Researcher: The target is nucleoside 2-deoxyribosyltransferase, and the site is a mostly helical surface with a few loop residues.

The target sequence is: MKAYIGIKYYEDYRNKTIIDKISSALERNGYRASCIVRDIQNHQVRYNPQELMKLTFKEIDECNLVIIDLTEKGVGLGIEAGYAFAKGIRIITIAKEGSDISETLEGISKEIFFYKDIEDIEMAIDKL

The starting minibinder, 69 residues long, is: NVSPEEDELKVAFAIGRAAYLRRAEASPEEARRVLEPVHERDPGVWERSPRFRRAHQAIARYFGLPPFS

Backbone model:
Amino acid sequence: MKAYIGIKYYEDYRNKTIIDKISSALERNGYRASCIVRDIQNHQVRYNPQELMKLTFKEIDECNLVIIDLTEKGVGLGIEAGYAFAKGIRIITIAKEGSDISETLEGISKEIFFYKDIEDIEMAIDKL
Amino acid sequence: NVSPEEDELKVAFAIGRAAYLRRAEASPEEARRVLEPVHERDPGVWERSPRFRRAHQAIARYFGLPPFS
């Protein structure tokens, strides 16, 4: 089983701890974690936008689950969510408590979980 | 009323749906249902995001739908 992590890209990788926590929780639940931010964008691999999008869709094609962290909205998150939705992949949306959640993602997500602390992310994923 | 970020997310979502339909070789009618509402969206979204316009036009062209001018 494979799960895709959609999360905002930061050049300074300041969300590394969150990505690691989501990945670890997924792996404890029998999913191999895939994250373009962690695996491609953070390693300064130079893809043009079309190549990056094609690679992203190829990764999602192999996944049984898509986790979207919507704490901060990003354009790429919408594209990834739309692709997964059209394919019929289960979408779980998570966000830090107090985030302005997208009504679009709210309407198409199987589950929506708010977390106060990083430790709460494990609880959200364990409920899968 | 939705925020500008939510409008952009809705457009991005439609583009993602259409990208899947293209990879899955869906019918032009199915793609039209996804793309037509985006054609009717506030033109300001297209001005703020030329990459969305280009992506949308490319997918629309693939399915034989009219492009945005």
């Amino acid at each position: 089983m494979k799960a895709y992590i959609g999360i905002k890209y930061y050049e300074d990788y300041r969300n590394k701890t969150i990505i690691d926590k989501i990945s670890s929780a997924l792996e404890r639940n029998g999913y191999r974690a895939s994250c373009i931010v962690r695996d491609i964008q953070n390693h300064q691999v130079r893809y043009n936008p079309q190549e990056l999008m094609k690679l992203t869709f190829k990764e999602i094609d192999e996944c049984n689950l898509v986790i979207i962290d919507l704490t901060e909205k990003g354009v790429g998150l919408g594209i990834e969510a739309g692709y997964a939705f059209a394919k019929g992949i289960r979408i779980i949306t998570i966000a830090k408590e107090g985030s302005d959640i997208s009504e679009t993602l709210e309407g198409i997500s199987k589950e929506i979980f708010f977390y106060k602390d990083i430790e709460d992310i494990e609880m959200a994923i364990d409920k899968l | 009323n939705v925020s500008p970020e939510e409008d952009e997310l809705k457009v991005a979502f439609a583009i993602g749906r259409a990208a899947y339909l293209r990879r899955a070789e869906a019918s032009p009618e199915e793609a039209r249902r996804v793309l037509e509402p985006v054609h009717e969206r506030d033109p300001g979204v297209w001005e703020r995001s030329p990459r969305f316009r280009r992506a949308h036009q490319a997918i629309a062209r693939y399915f034989g739908l009219p492009p945005f001018s």

How do they meet?

Modeller: All the structures and binding effects here are computed predictions, not measurements. The binder's first helix lays Leu9, Ala12 and Phe13 across a largely nonpolar patch that includes target Val75, Gly78, Gly82 and Phe85. Toward one end, binder Glu6 hydrogen-bonds to target Ser102 and Thr104. Toward the other, binder Tyr20 and Arg23 meet target Tyr83.

Researcher: What does changing binder arginine 23 to histidine do?

Modeller: Computed binding goes down, so the starting design remains the current lead. Arginine lies against target Phe57 and Tyr83, hydrogen-bonds to that tyrosine and forms a salt bridge with target Asp61. Histidine only grazes Tyr83, probably because its shorter, stiffer side chain lacks the reach.

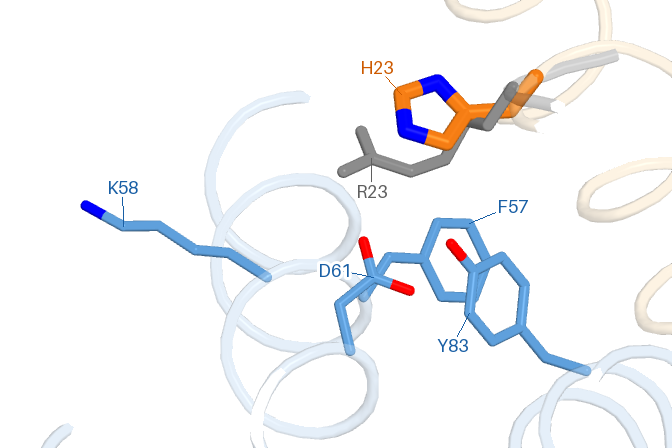
Arginine 23 to histidine, with the old side chain gray, the new one orange, and target Phe57, Lys58, Asp61 and Tyr83 blue. Here and below, any dashes link polar atoms that lie close in one sampled model; some don't hold up in repeat predictions, and the text doesn't count them.

Researcher: What about aspartate 42 to leucine, in a binder loop?

Modeller: This variant is predicted to bind better and becomes the current lead. Neither residue touches the target consistently here, so direct contacts don't explain the gain. Elsewhere, binder Ile59 picks up target Met53 and Ile79, and binder Tyr62 meets target Lys54, while binder Arg23 loses target Phe57.

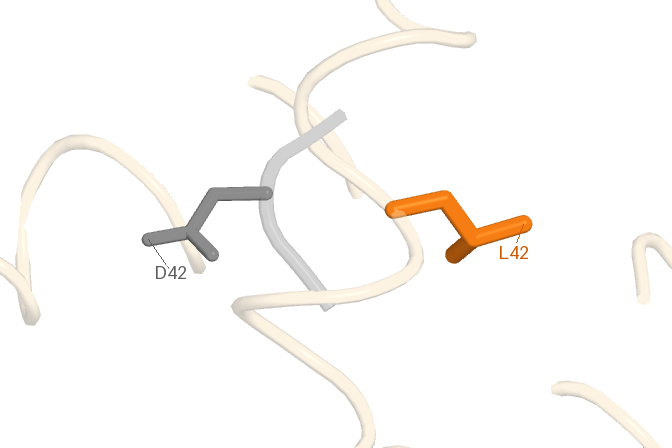
Aspartate 42 to leucine, with the old binder laid onto the new pose and no target residue close enough to draw.

Researcher: And proline 37 to arginine, in the binder's second helix?

Modeller: It comes out behind in the prediction, and proline stays. Neither side chain has a lasting target contact, leaving the cause unclear. Binder Arg17 loses target Phe85, but other contacts form, including binder Ile15 with target Ile79.

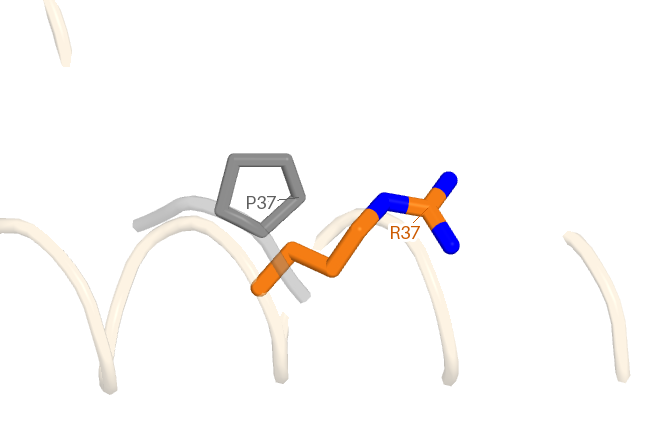
Proline 37 to arginine, with no target residue near enough to show.

Researcher: How does arginine 61 to leucine fare, in the binder's fourth helix?

Modeller: Computed binding is about the same, so the current lead stands. Arginine brushes target Gln50, whereas leucine has no regular partner. That faint polar contact seems to contribute little.

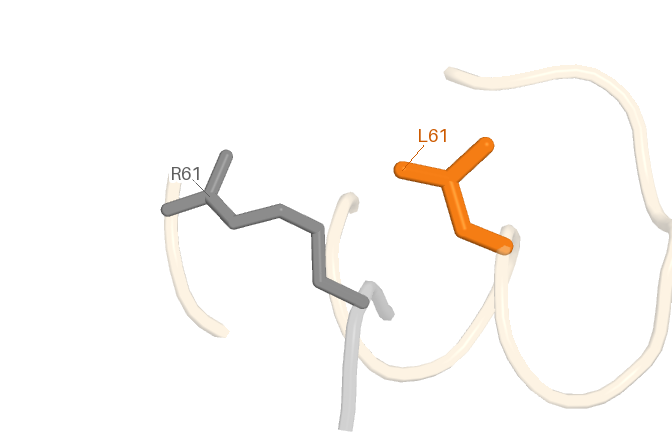
Arginine 61 to leucine, with the old binder laid onto the new pose and no target residue within drawing range.

Researcher: What happens with glutamate 5 to tryptophan, early in the binder's first helix?

Modeller: It is predicted to be tolerated, but isn't carried forward. Glutamate hardly reaches target Lys73, while tryptophan rests against it. An aromatic ring can pair well with lysine, yet the added contact brings no evident benefit.

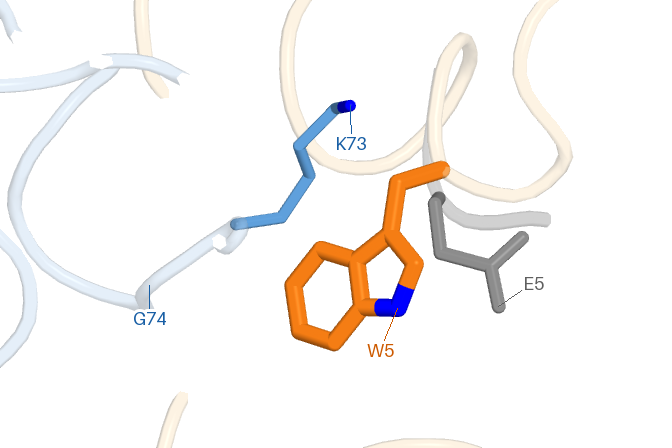
Glutamate 5 to tryptophan, beside target Lys73 and Gly74.

Researcher: And arginine 51 to lysine, in the binder's fourth helix?

Modeller: The prediction is essentially level, and arginine stays. Both residues put a positive charge near target Lys8, so any repulsion presumably persists.

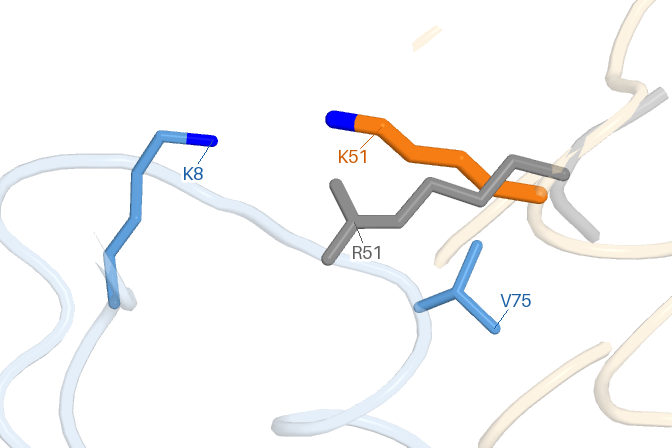
Arginine 51 to lysine, with target Lys8 and Val75.

Researcher: What does glutamate 6 to histidine do in the binder's first helix?

Modeller: Computed binding hardly moves, and glutamate is retained. Histidine gives up the hydrogen bonds to target Ser102 and Thr104, but bonds to the backbone of target Asp100 and leans on target Lys73 and Thr104. One set of polar contacts may compensate for the other.

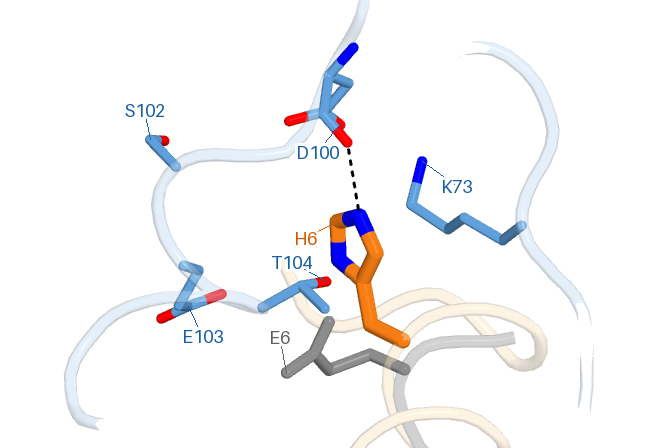
Glutamate 6 to histidine, among target Lys73, Asp100, Ser102, Glu103 and Thr104.

Researcher: Farther along that helix, what about arginine 17 to methionine?

Modeller: Computed binding goes up sharply, making this the current lead, with Leu42 retained. Both side chains lie against target Gly82, Phe85 and Ala86. That patch is nonpolar, so methionine probably covers it without the cost of drawing a charge out of water. Contacts also shift elsewhere: binder Lys10 gains a salt bridge to target Glu103, binder Ile15 meets target Ile79, and binder Phe52 loses target Val75.

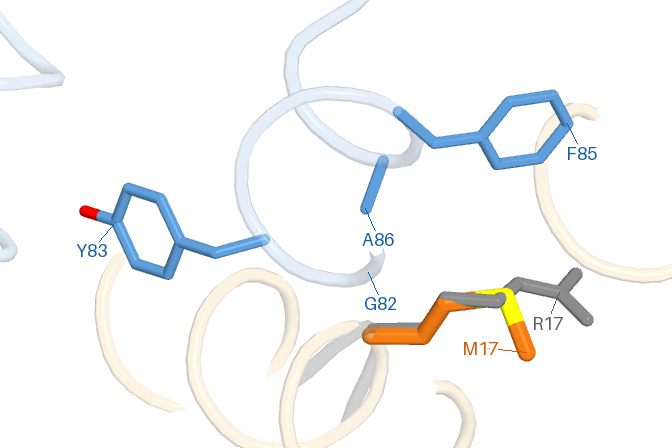
Arginine 17 to methionine, with target Gly82, Tyr83, Phe85 and Ala86.

Researcher: How does binder arginine 23 to methionine compare?

Modeller: It is predicted to bind about as well, and the current lead is unchanged. Methionine keeps target Phe57 but loses the salt bridge to Asp61 and the contacts with Tyr83. The salt bridge therefore looks dispensable, and histidine's setback may reflect losing nearly all these contacts together.

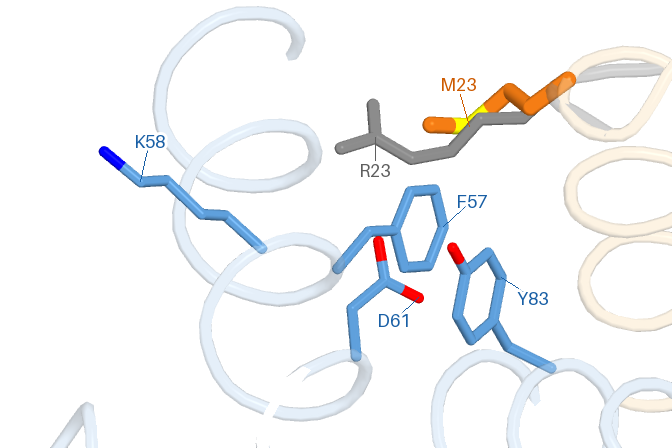
Arginine 23 to methionine, near target Phe57, Lys58, Asp61 and Tyr83.

Researcher: And glycine 16 to asparagine, in the binder's first helix?

Modeller: The variant is predicted to bind far worse and is dropped. Glycine sits in light contact with target Ile79, Gly82 and Tyr83. The variant cannot be placed reliably on the target, so its contacts are unknown. A plausible inference is that the helices approach too closely here to admit asparagine.

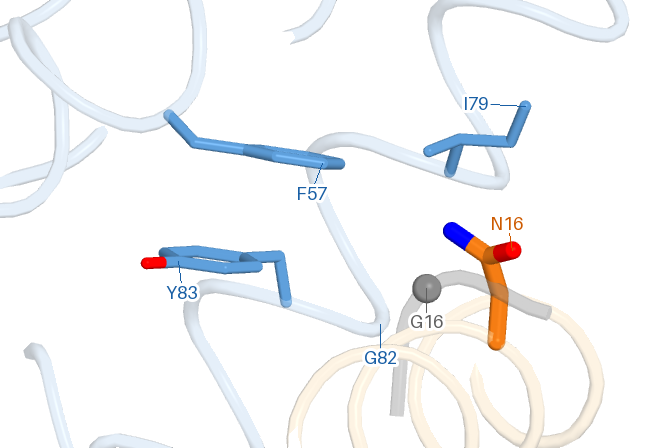
Glycine 16 to asparagine, with the variant laid onto the earlier design's pose beside target Phe57, Ile79, Gly82 and Tyr83.

Researcher: What comes of binder glutamate 5 to valine?

Modeller: It comes out even in the prediction, so glutamate stays. Valine makes fuller contact with target Lys73, as tryptophan does, suggesting that extra nonpolar contact there matters little.

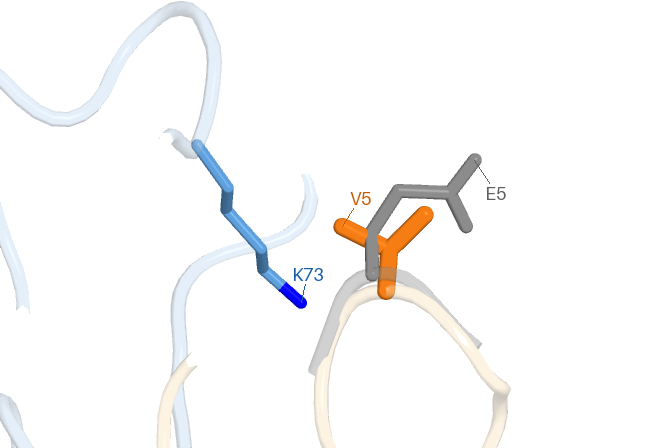
Glutamate 5 to valine, next to target Lys73.

Researcher: What about lysine 10 to alanine, in the binder's first helix?

Modeller: That replacement is predicted to be advantageous, and joins Leu42 and Met17 in the current lead. The salt bridge to target Glu103 disappears, and alanine only skims target Thr104. However, binder Glu6 gains contact with Glu103 and a hydrogen bond to the Thr104 backbone, while losing a salt bridge to target Lys73. A small side chain may let its neighbours settle more favorably.

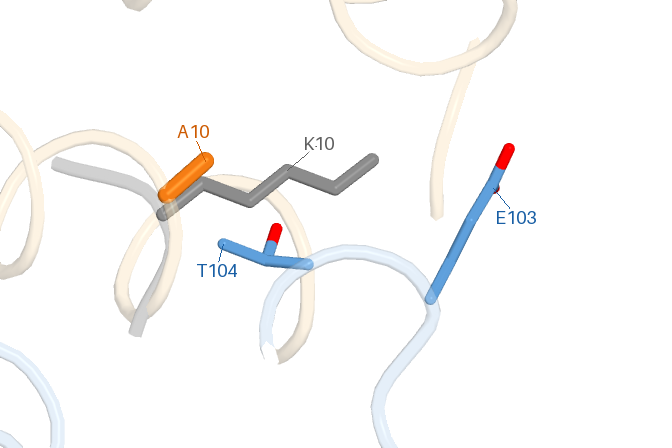
Lysine 10 to alanine, with target Glu103 and Thr104.

Researcher: In the same helix, how does tyrosine 20 to tryptophan fare?

Modeller: Predicted binding is much the same, and tyrosine remains. Either ring sits against target Tyr83, Ala86 and Lys87. The larger one finds no new partner, so tyrosine seems to provide enough aromatic surface.

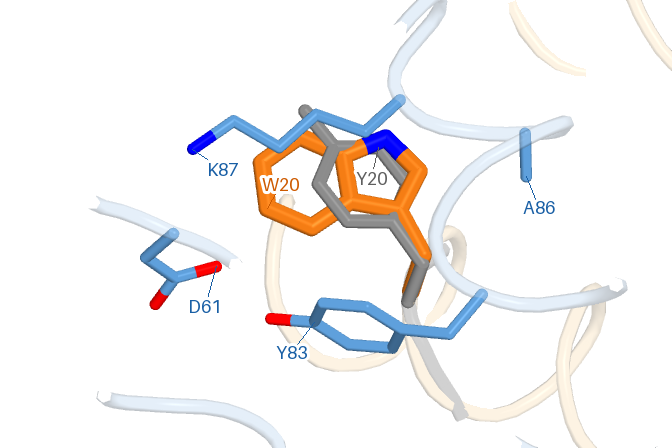
Tyrosine 20 to tryptophan, beside target Asp61, Tyr83, Ala86 and Lys87.

Researcher: And binder arginine 23 to lysine?

Modeller: It is predicted to be tolerated, without displacing the current lead. Lysine preserves the salt bridge to target Asp61 and the hydrogen bond to target Tyr83, but no longer nestles against that ring or Phe57. Taken with methionine and histidine, this suggests that a long, flexible side chain suffices if it keeps either the polar or the nonpolar contacts.

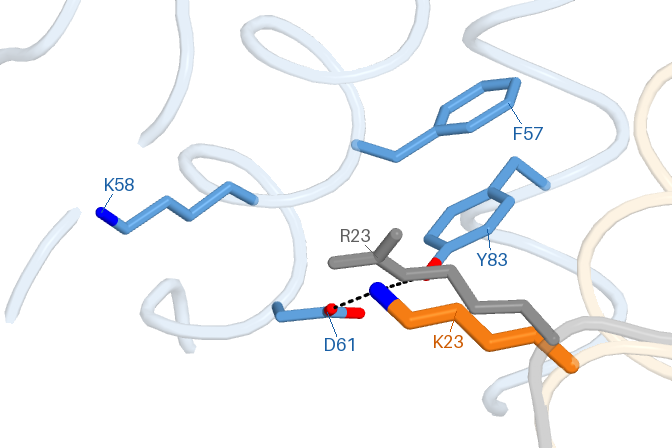
Arginine 23 to lysine, with target Phe57, Lys58, Asp61 and Tyr83.

Researcher: What does binder alanine 10 to tryptophan do?

Modeller: Computed binding goes down, so alanine stays. Tryptophan reaches target Thr104, Leu105 and Ile108, well beyond alanine's light touch. Meanwhile, binder Glu5 loses target Lys73, and binder Glu6 loses its contact with target Glu103, including a backbone hydrogen bond. The bulk may cost its neighbours more than it contributes.

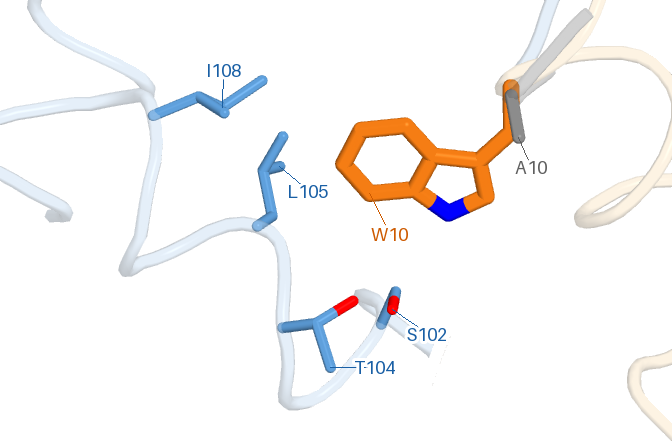
Alanine 10 to tryptophan, among target Ser102, Thr104, Leu105 and Ile108.

Researcher: How about arginine 41 to glutamate, in the binder's second helix?

Modeller: The prediction shows little difference, and arginine is kept. Arginine lightly touches target Phe85, Gly107 and Ile108, while glutamate rests on Phe85. None of those partners is charged, which may explain the indifference to charge reversal.

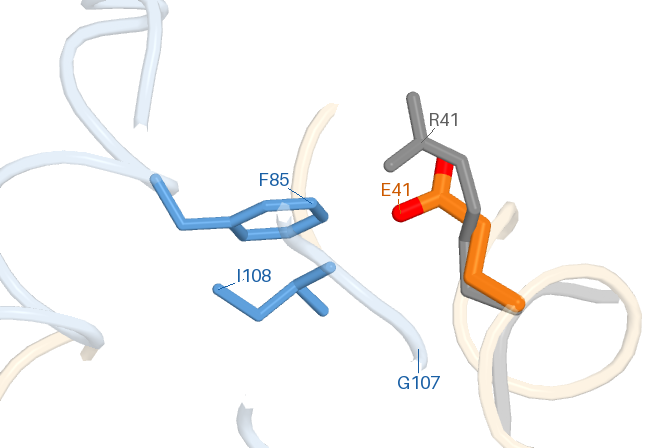
Arginine 41 to glutamate, near target Phe85, Gly107 and Ile108.

Researcher: And binder methionine 17 to valine?

Modeller: Computed binding holds about steady, and methionine stays. Valine keeps target Gly82 and Ala86 but loses Phe85, which binder Pro37 now touches. With both nonpolar residues faring similarly, removing arginine's charge looks more important than the exact shape.

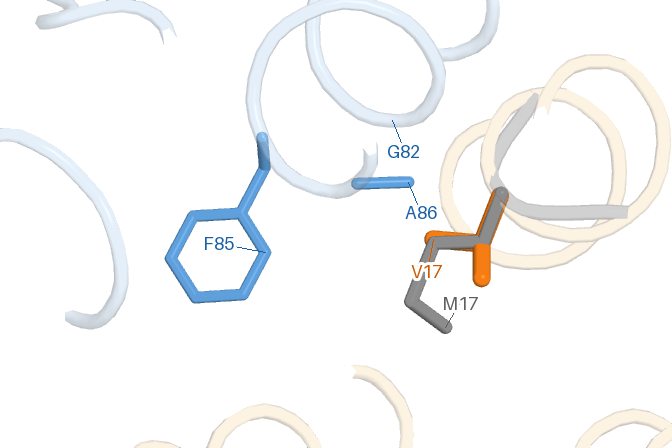
Methionine 17 to valine, with target Gly82, Phe85 and Ala86.

Researcher: Which design is best overall?

Modeller: The one combining aspartate 42 to leucine, arginine 17 to methionine and lysine 10 to alanine. It is predicted to bind far better than the start, with a confidently modelled interface. In this complex, binder Leu42 does contact target Thr104, Gly107 and Ile108, a possible clue to its benefit, and binder Arg48 forms a salt bridge with target Glu103.

Its sequence is: NVSPEEDELAVAFAIGMAAYLRRAEASPEEARRVLEPVHERLPGVWERSPRFRRAHQAIARYFGLPPFS

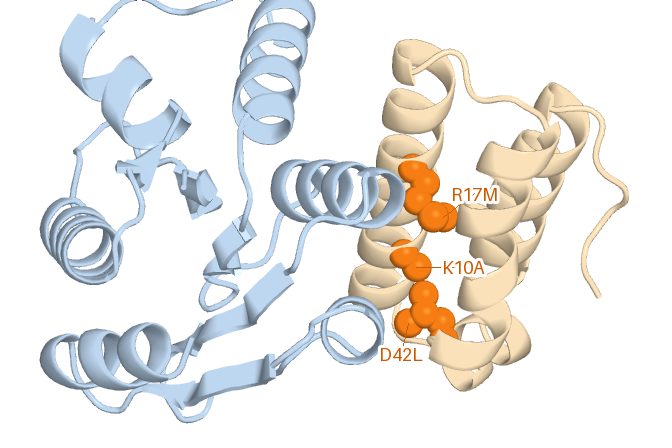
The whole final complex, with the target pale blue, the binder pale orange and side chains that differ from the start as orange spheres.

Researcher: What does this target want from a binder?

Modeller: The predictions favor a closely fitting helix with a largely nonpolar face. Binder Leu9, Ala12, Phe13, Ile15 and Ala19 supply much of that face, though no variant tests them. The preferred choices are methionine or valine at binder position 17, a small residue at 10, glycine at 16 and leucine at loop position 42. Tyrosine or tryptophan serves at 20, a hydrogen-bonding residue at 6, and a long, flexible side chain at 23.

They disfavor arginine at 17 or 37, tryptophan at 10, histidine at 23 and especially asparagine at 16, while the replacements at 5, 41, 51 and 61 make little difference. Overall, predicted binding seems to depend more on a snug, uncharged fit around target Gly82 than on extra contacts or any single salt bridge.